# An antibody Fv against a YabP/YqfC family sporulation protein

The target was a YabP/YqfC family sporulation protein from unclassified Oscillospiraceae, possibly a single domain of it.

Target sequence: MKHKISDSLRLPSDLTRGDMLVSVTGRHEIFVENYKGIIEYTDCRIMLSGKSGSVLLLGKGLSVVYYTGDEMKVEGTLDNICFLE

Starting Fv: VH: EVQLVQSGAEVKKPGESLNISCKASGYSFTKYLIAWVRQLPGKGLEWMGIISPRRSRTRYSPSFQGQVTISADKSISTAYLQWRSLKASDSAVYYCARIEIVDKSLDLWGRGTLVTVSS VL: QSVLTQPPSVSGAPGQRVTISCAGSSSNDFESNDVYWYQQLPGTAPKLLIYGNDKRPSGVPDRFSGSKSGTSASLAITGLQAEDEADYYCQSDDSKGGLTTVFGTGTKVTVL

Predicted complex (target, then binder):
């Protein structure tokens, strides 16, 4: 089980279907699970594709600090999480 | 003109320290990650670790954790690979490469730094 | 830890087609992850050849093509030329959701 549930923000969805999971710690650490691809990457906008839709991270000084094929860690200041399609 | 320029070849003895460099030019250094890749003589490519120059955050391959230090100085667009104490088994060519975040490719490579460690 | 397995060598005559396989040790993660290919000419640094399983960067001839099916990926070189004699490495982002990515074991292509 790759889920992290402590004090992190989780997306509302059926976790058993492989939906993207976004965990936010103190608005400065963002951990994303089950993403499929990166659509857009700037210091204020990171847009990720998933199995059933996209997630847009909006903020300041956003940067990916590491990734794997289905997990990534983003650091910076997160202002908004937007769900697309 | 977009390039990664690596420091020159090194001949060292076991137990000596080493710091090799990778200077980026022609692009925005902090928009990309930098990977370090080892190639042992006659062998394949091995991923050593990555650094985010913008945040000075590193992530090591488990095989290299504690064996080397990866760092960067964004003010001079330079990444570093450092050993505190070299072993003969560290003899290899070391490459730095730029990671394009969107497609995750290693789309720009340095020419490599040959490190020879012999007793 | 995950390892990407490639044949040590393949060979072909000029004009022929050769293929290089790349297999992960963990099939489920490999099916989800993109595969990349790098060409390393003798005495030179690797060069990106294929990204995103099957995409070519600008300047890479269309006789190089990549594909992925199940737990295996493949690089095909058609119209084999003398200058294609090199080492070829696959790479995957992550085969099990670990903290690193891995390269394949490498394949030497020999042009007969």
């Amino acid at each position: 089980m790759k889920h992290k549930i402590s004090d992190s923000l989780r997306l509302p969805s059926d976790l058993t279907r492989g939906d993207m999971l976004v965990s936010v710690t103190g608005r400065h650490e963002i951990f994303v699970e089950n993403y499929k691809g990166i659509i857009e990457y700037t210091d204020c906008r990171i847009m990720l594709s998933g199995k059933s839709g996209s997630v847009l991270l909006l903020g300041k000084g956003l940067s990916v600090v590491y990734y794997t094929g289905d997990e990534m860690k983003v650091e910076g200041t997160l202002d908004n999480i937007c769900f697309l399609e | 003109e977009v390039q990664l320029v690596q420091s020159g070849a090194e001949v060292k003895k076991p137990g000596e320290s080493l710091n090799i460099s990778c200077k980026a030019s022609g692009y925005s250094f902090t928009k990309y990650l930098i990977a370090w890749v080892r190639q042992l003589p006659g062998k394949g490519l091995e991923w050593m670790g990555i650094i985010s120059p913008r945040r000075s955050r590193t992530r090591y391959s488990p095989s290299f954790q504690g064996q080397v230090t990866i760092s960067a100085d964004k003010s001079i667009s330079t990444a570093y690979l450092q050993w505190r104490s070299l072993k003969a088994s560290d003899s290899a060519v070391y490459y730095c490469a730029r990671i394009e975040i969107v497609d995750k490719s290693l789309d720009l490579w340095g020419r490599g730094t040959l490190v020879t460690v012999s007793s | 830890q995950s390892v990407l397995t490639q044949p040590p060598s393949v060979s072909g005559a000029p004009g022929q087609r050769v293929t290089i396989s790349c297999a992960g040790s963990s099939s489920n993660d490999f099916e989800s992850n993109d595969v990349y290919w790098y060409q390393q000419l003798p005495g030179t640094a690797p060069k990106l050849l294929i990204y995103g399983n099957d995409k070519r960067p600008s300047g890479v001839p269309d006789r190089f093509s990549g594909s992925k099916s199940g737990t295996s990926a493949s690089l095909a070189i058609t119209g084999l030329q003398a200058e294609d004699e090199a080492d070829y490495y696959c790479q995957s982002d992550d085969s099990k959701g670990g903290l690193t990515t891995v390269f394949g074991t490498g394949t030497k292509v020999t042009v007969l």

Every structure and binding outcome described here was computed, and none was measured. Antibody residues carry the prefix H: (heavy) or L: (light) and are numbered sequentially along each chain; unprefixed residues belong to the target.

The starting Fv bound mainly through its heavy chain in the model. CDR-H2 lay along a target strand, with H:Ser52, H:Arg55 and H:Arg57 against Val65, and H:Ile50 and H:Arg59 against Tyr66. H:Arg54 and H:Arg57 formed salt bridges with Asp43 and Glu75, respectively. CDR-H3 met Tyr35, Ile38, Tyr41 and Tyr67, while L:Asp93 rested on Gly69 in a target loop.

Each round mutated the reference, meaning the best design so far, and was judged against it.

## Round 1

H:Lys31, which grazed Tyr41, went to Gln, and H:Val102, which lay against Ile38, to Ile. H:Lys104, hydrogen-bonded to Tyr35 and resting against Tyr35 and Tyr67, went to Met.

Predicted affinity decreased sharply, and no reliable pose emerged. Methionine has roughly lysine's reach but lacks its charged, hydrogen-bonding tip, a possible cause that could not be separated from the other mutations.

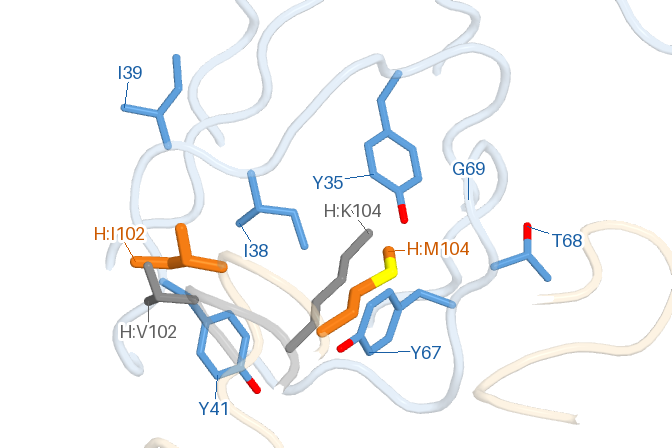
H:Lys104 to Met and H:Val102 to Ile near Tyr35, Ile38 and Tyr67, with old side chains gray, new ones orange and target residues blue. Throughout, dashed lines are the polar contacts of just the one model drawn; a bond that most other predictions lack is treated as absent in the text.

## Round 2

The mutations were H:Arg54 to Ala, H:Val102 to Trp and L:Gly97 to Asn. The arginine had paired with Asp43 and the valine had touched Ile38; the glycine had no steady contact.

Predicted binding was much weaker, and the Fv could not be placed with confidence. Losing the salt bridge or crowding Ile38 with an indole ring might have been responsible.

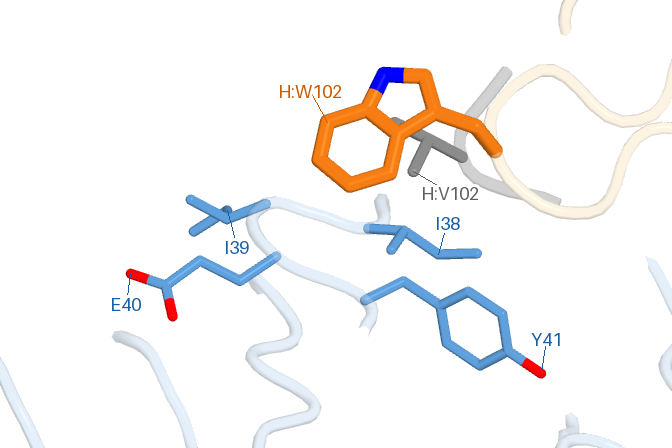
H:Val102 to Trp beside Ile38, Ile39 and Tyr41.

## Round 3

In CDR-L3, L:Asp93 went to Asn, L:Gly98 to Phe and L:Thr100 to Pro. The aspartate had rested on Gly69, and the other two had brushed Thr68.

The set was predicted to be strongly deleterious and gave no dependable pose. Replacing glycine and introducing proline both restrict a backbone, so the loop may have changed shape.

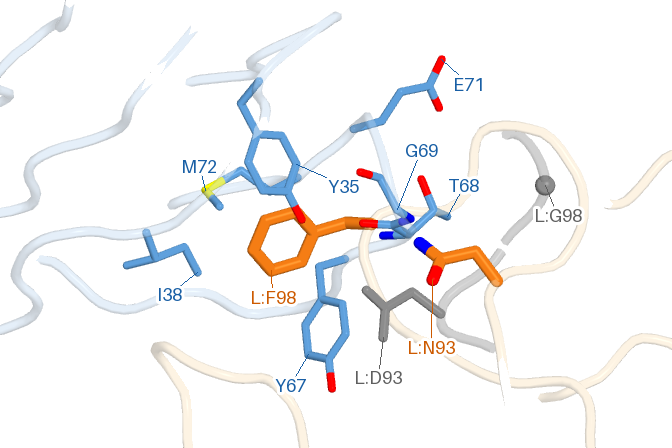
L:Gly98 to Phe and L:Asp93 to Asn near Tyr67, Thr68 and Gly69, overlaid on the reference pose.

## Round 4

H:Lys104 to Leu was tested alone, at the position that hydrogen-bonded to Tyr35 and lay against Tyr35 and Tyr67.

This mutation was predicted to destabilize the complex severely, leaving the pose uncertain. Lysine can lay its methylene chain against aromatic rings while its amine reaches a hydroxyl. Shorter, branched leucine offers only hydrocarbon, which apparently did not suffice.

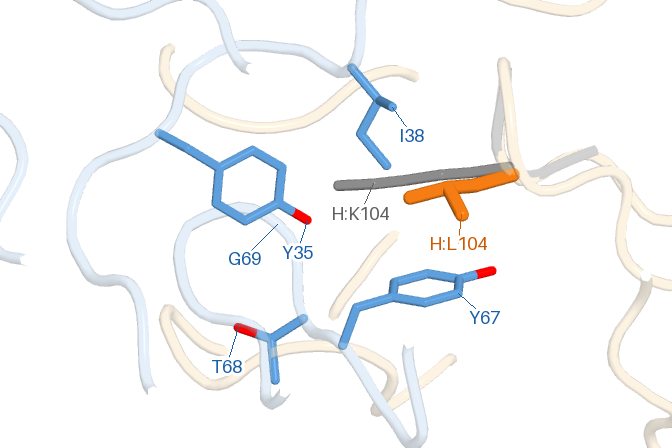
H:Lys104 to Leu near Tyr35 and Tyr67, overlaid on the reference pose.

## Round 5

H:Leu33 went to Gln, H:Ser52 to Lys and H:Ile101 to Leu. They had contacted Tyr67, Val65 and Tyr41, respectively.

Predicted affinity fell steeply, with no trustworthy pose. Glutamine made a hydrophobic contact polar, and lysine may have been too long for the serine's place against the strand, but neither effect was isolated.

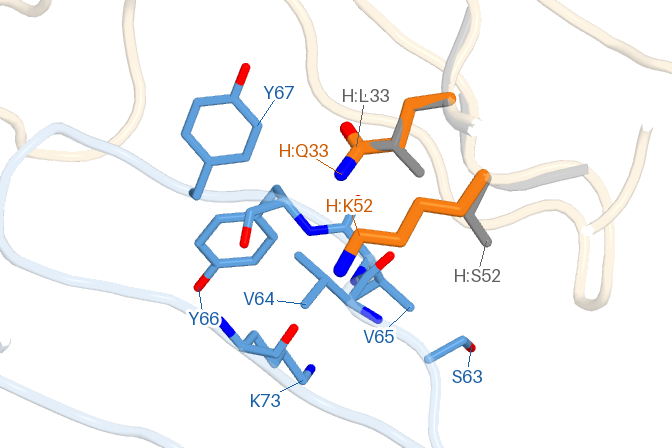
H:Ser52 to Lys and H:Leu33 to Gln near Val65, Tyr66 and Tyr67, overlaid on the reference pose.

## Round 6

H:Leu33 to Phe, beside Tyr67, was combined with H:Lys104 to Leu, beside Tyr35 and Tyr67, and with L:Ser32 to Lys, where the serine had skimmed Lys36.

The combination was expected to hurt badly, and its placement was unresolved. The leucine at H:104 had done as much alone, so little could be learned about its companions.

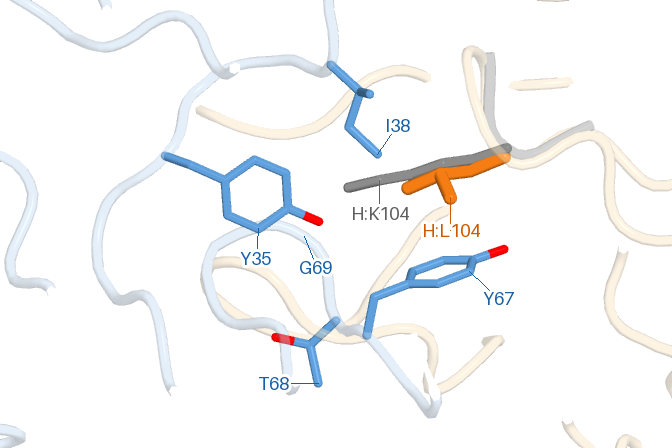
H:Lys104 to Leu near Tyr35, Ile38 and Tyr67, superimposed on the reference pose.

## Round 7

H:Arg59, against Tyr66, became Val, and H:Lys104, against Tyr35 and Tyr67, became Met. L:Asp94, lightly touching Thr68 and Gly69, became Lys.

Predicted binding was far weaker, again without a credible pose. The result fitted a need for lysine's amine, although shortening H:Arg59 could also have cost contact with Tyr66.

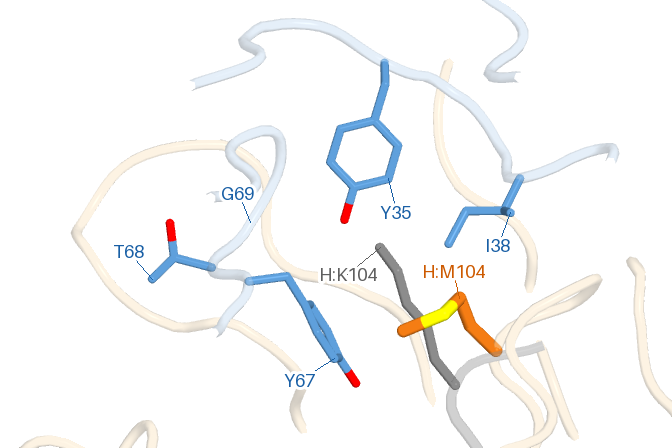
H:Lys104 to Met beside Tyr35 and Tyr67.

## Round 8

L:Asp93 went to Val, L:Asp94 to His and L:Leu99 to Phe. The first had rested on Gly69; the others had made glancing contacts between Tyr67 and Gly69.

Predicted affinity increased, and this variant became the reference. All three new residues touched Thr68 only lightly, with the valine also grazing Gly69, while H:Ser52 and H:Arg55 lost their packing against Val65. These contacts did not explain the gain. Removing two carboxylates near a loop bearing Asp70 may have eased electrostatic repulsion.

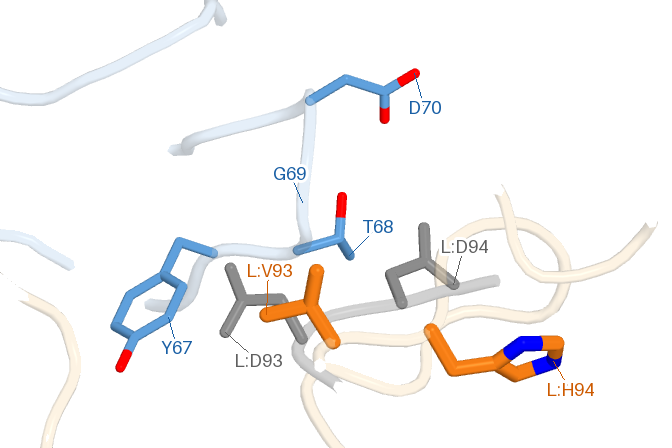
L:Asp93 to Val and L:Asp94 to His beside Thr68, Gly69 and Asp70.

## Round 9

The single mutation was H:Arg55 to Tyr. In the reference, the arginine hydrogen-bonded to Ser63 and the Gly61 backbone and lay against Glu75.

The change was predicted to be beneficial and was carried forward. Tyrosine kept the bond to Gly61 and settled against Ser63, Glu75 and Gly76. Nearby, H:Ser52 gained a hydrogen bond to Ser63 and recovered its contact with Val65. A flat ring probably suited the shallow surface left by glycine and serine, and may have seated CDR-H2 more closely.

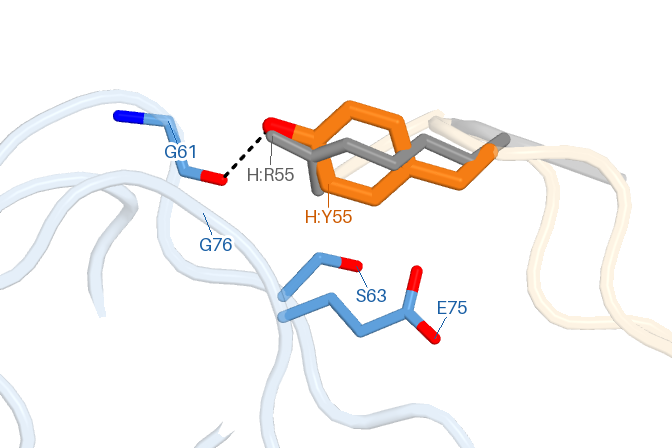
H:Arg55 to Tyr among Gly61, Ser63, Glu75 and Gly76.

## Round 10

H:Tyr55, spanning Gly61, Ser63, Glu75 and Gly76, went back to Arg. L:Asn33 to Tyr and L:Thr100 to Ser altered residues that had grazed Gly69 and Tyr67, respectively.

Predicted affinity decreased greatly, despite new light-chain contacts. L:Tyr33 lay against Gly69 and hydrogen-bonded to Asp70, L:Ser100 bonded to the Tyr67 backbone, and L:Asp29 no longer sat close to the like-charged Asp70. H:Arg55 kept the Gly61 bond but traded Ser63 and Gly76 for Val65, and H:Ser52 lost its bonds to Ser63 and the Val64 backbone. The CDR-H2 losses plausibly outweighed the gains, though L:Tyr33 could have carried its own cost.

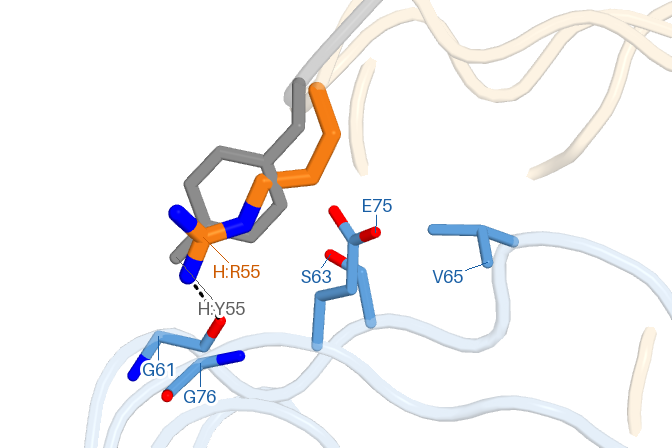
H:Tyr55 to Arg near Gly61, Ser63, Val65 and Glu75.

## Round 11

H:Tyr55, bonded to Gly61, went to Lys, and H:Arg57, which touched Val65 and paired with Glu75, went to Glu. L:Asn33 to Tyr was repeated beside Gly69.

The variant was predicted to destabilize the complex greatly. H:Lys55 touched Val65 and Glu75 but made no bond to Gly61, and H:Ser52 again lost its hydrogen bonds. H:Glu57 found a salt bridge with Lys73 but brought negative charge close to Glu75. L:Tyr33 bonded to the Gly69 backbone and H:Val102 reached Tyr41, apparently too little to offset the disruption in CDR-H2.

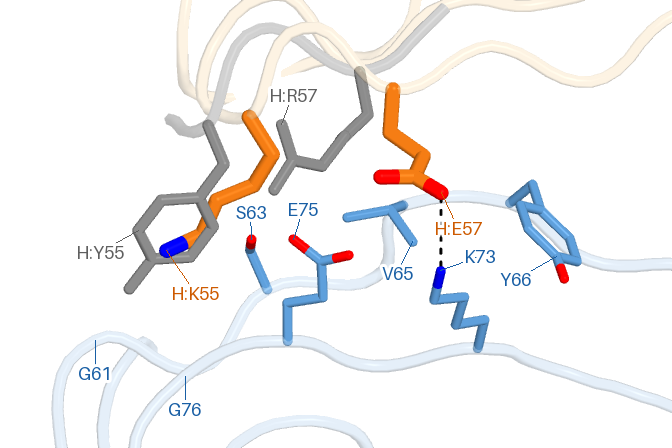
H:Tyr55 to Lys and H:Arg57 to Glu near Val65, Lys73 and Glu75.

## Round 12

H:Lys104 to Leu was tested alone in the current reference, where the lysine still engaged Tyr35 and Tyr67.

Predicted binding was much weaker, and no pose could be trusted. The gains elsewhere had evidently not made this lysine dispensable.

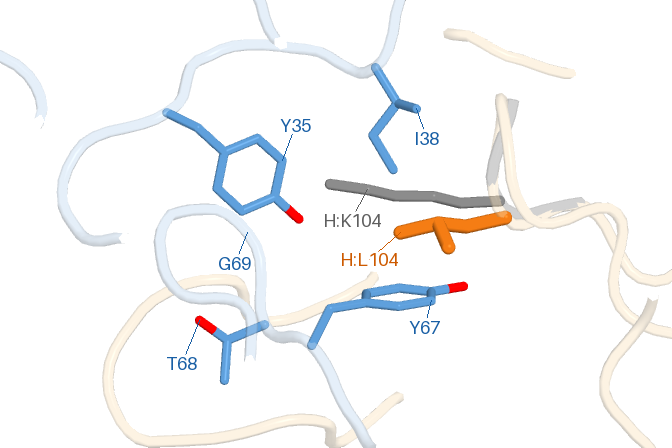
H:Lys104 to Leu beside Tyr35 and Tyr67, laid onto the reference pose.

## Round 13

H:Arg57 to Glu replaced the partner of Glu75, and H:Lys104 to Leu that of Tyr35. L:His94, which brushed Thr68 and Gly69, went to Ser.

Together they were predicted to be highly deleterious, with no settled pose. The leucine alone could account for this, and repulsion from Glu75 may have added to it.

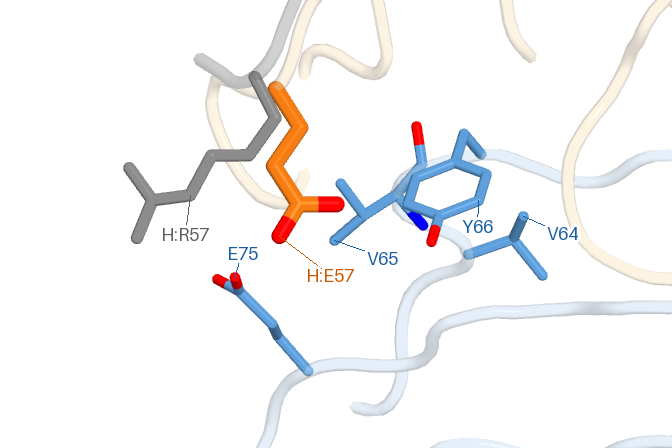
H:Arg57 to Glu near Val65 and Glu75, overlaid on the reference pose.

## Round 14

The mutations were H:Leu33 to Tyr, H:Tyr55 to Lys and H:Lys104 to Leu. The old residues had engaged Tyr67, the patch around Gly61 and Ser63, and Tyr35 and Tyr67, respectively.

A large decrease in affinity was predicted, and the pose was undetermined. With both H:Tyr55 and H:Lys104 gone, the tyrosine at H:33 could not be judged.

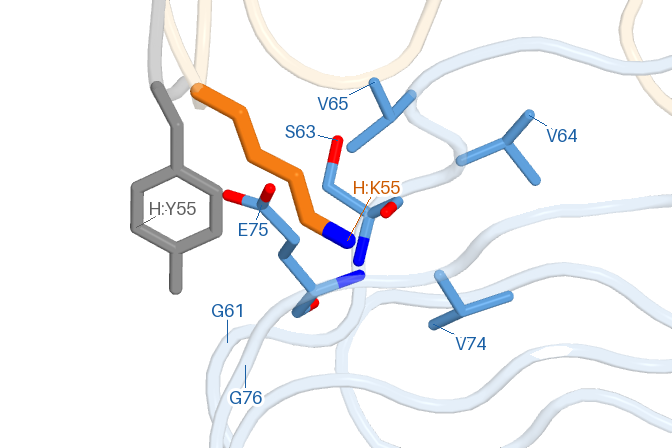
H:Tyr55 to Lys near Gly61, Ser63 and Glu75, overlaid on the reference pose.

## Round 15

H:Thr30 went to Gln and H:Lys31 to Arg, at positions that skimmed Ser63 and Tyr41, respectively. H:Lys104, bonded to Tyr35, went to Trp.

These mutations were expected to hurt severely and yielded no convincing pose. Tryptophan can donate a hydrogen bond, but its rigid bulk may not have fitted where lysine's slender chain lay. The CDR-H1 changes could also have contributed.

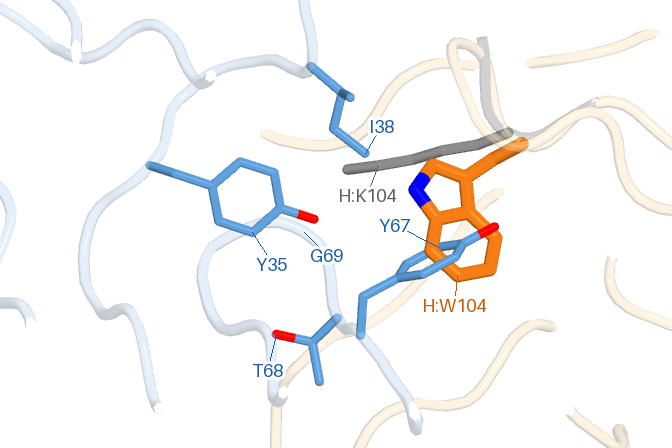
H:Lys104 to Trp near Tyr35, Ile38 and Tyr67, overlaid on the reference pose.

## Round 16

H:Arg54, which by now lay against Gly61 and Ser63, went to Lys, and its neighbor H:Tyr55, on the same patch, to Arg. L:Phe99, lightly touching Tyr67 and Thr68, went to Pro.

Predicted affinity decreased. H:Lys54 kept only Gly61, and the proline made no steady contact. H:Arg55 retained the Gly61 bond but left Ser63 and Gly76, and H:Ser52 lost its bonds to Ser63 and Val64. That recurring loss suggested that the tyrosine ring helped position the serine.

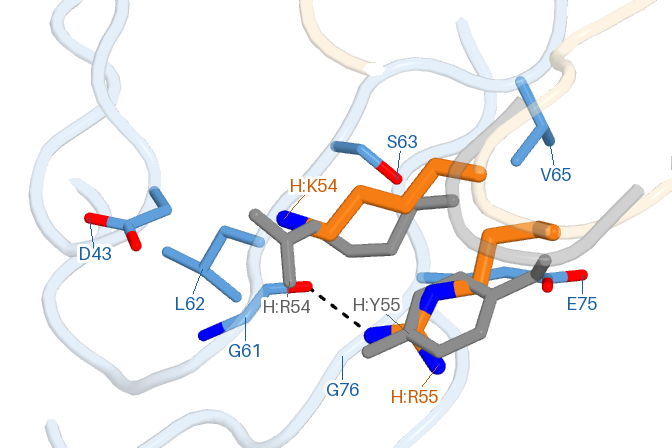
H:Tyr55 to Arg and H:Arg54 to Lys near Gly61, Ser63 and Glu75.

## Round 17

L:Ser32, which had no steady contact in this reference, went to Lys. L:Phe99 to Glu and L:Thr100 to Ser changed residues that grazed Tyr67, the former also Thr68.

The set was predicted to stabilize the complex and became the reference. L:Lys32 formed a salt bridge with Asp70, and the close approach of L:Asp29 to that carboxylate disappeared. L:Ser100 lay against Thr68, while L:Glu99 made no lasting contact. Better charge pairing at Asp70 was a likely reason, though no mutation was isolated. The lysine and serine had each appeared in a losing variant, in rounds 6 and 10, where heavy-chain changes may have masked their effects.

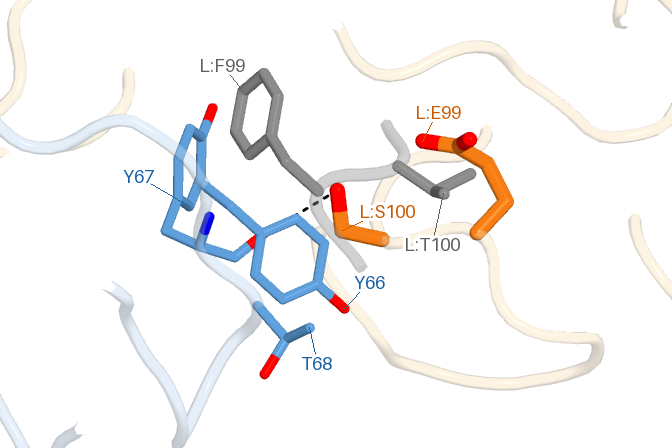
L:Thr100 to Ser and L:Phe99 to Glu beside Tyr66, Tyr67 and Thr68.

## Round 18

H:Arg54, against Gly61 and Ser63, went to Ala, and H:Arg57, against Val65 and paired with Glu75, to His. L:Pro57, with no steady contact, went to Ala.

Predicted binding was far weaker. H:Ala54 only brushed Ser63, and H:His57 kept Val65 but replaced the salt bridge with a hydrogen bond to Glu75. L:Ala57 remained out of contact, and L:Ser100 lost its packing against Thr68. Shorter, largely uncharged side chains probably complemented this acidic region less well.

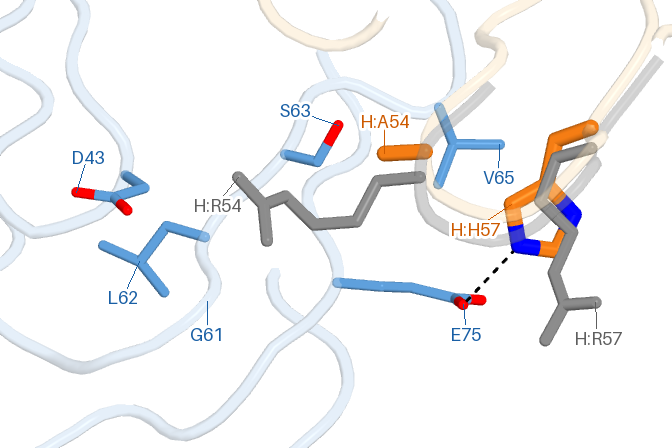
H:Arg57 to His and H:Arg54 to Ala near Gly61, Ser63, Val65 and Glu75.

## What the target wants from a binder

The best design came from round 17, with a confidently modelled interface and much stronger predicted binding than the start. It carried H:Arg55 to Tyr, L:Ser32 to Lys, L:Asp93 to Val, L:Asp94 to His, L:Leu99 to Glu (by way of Phe) and L:Thr100 to Ser.

Final Fv: VH: EVQLVQSGAEVKKPGESLNISCKASGYSFTKYLIAWVRQLPGKGLEWMGIISPRYSRTRYSPSFQGQVTISADKSISTAYLQWRSLKASDSAVYYCARIEIVDKSLDLWGRGTLVTVSS VL: QSVLTQPPSVSGAPGQRVTISCAGSSSNDFEKNDVYWYQQLPGTAPKLLIYGNDKRPSGVPDRFSGSKSGTSASLAITGLQAEDEADYYCQSVHSKGGESTVFGTGTKVTVL

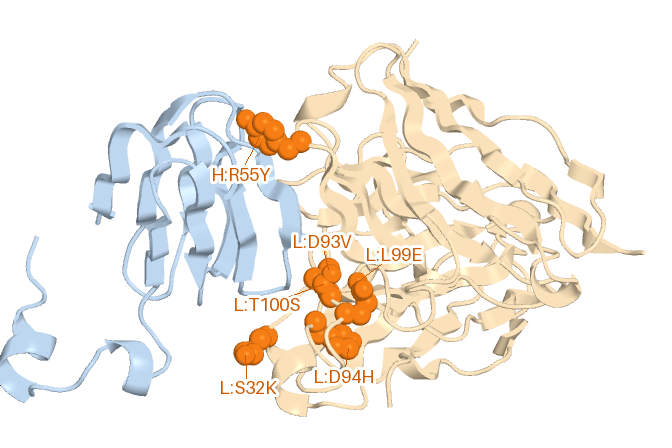
The final complex, with the target pale blue, the binder pale orange and side chains that differ from the start shown as orange spheres.

The predictions favored lysine at H:104, against Tyr35 and Tyr67, and tyrosine over arginine at H:55, covering Ser63, Glu75 and Gly76 while bonding to Gly61. Only these two preferences were isolated by single mutations.

Combined mutations and modelled contacts favored a small hydrogen-bonding residue at H:52 for Ser63 and Val64, and positive charges at H:57 for Glu75 and L:32 for Asp70. The best design also kept arginines at H:54 and H:59, and aliphatic side chains at H:33, H:99, H:101 and H:102 against Tyr67, Tyr41 and Ile38. In CDR-L3, the compact, uncharged L:Val93 and L:Ser100 lay against Thr68, the valine also meeting Tyr67.

The predictions argued against hydrophobic replacements for H:Lys104, flexible cations in place of H:Tyr55, carboxylates close to Glu75 or Asp70, and giving up the CDR-H2 hydrogen bonds in exchange for peripheral contacts.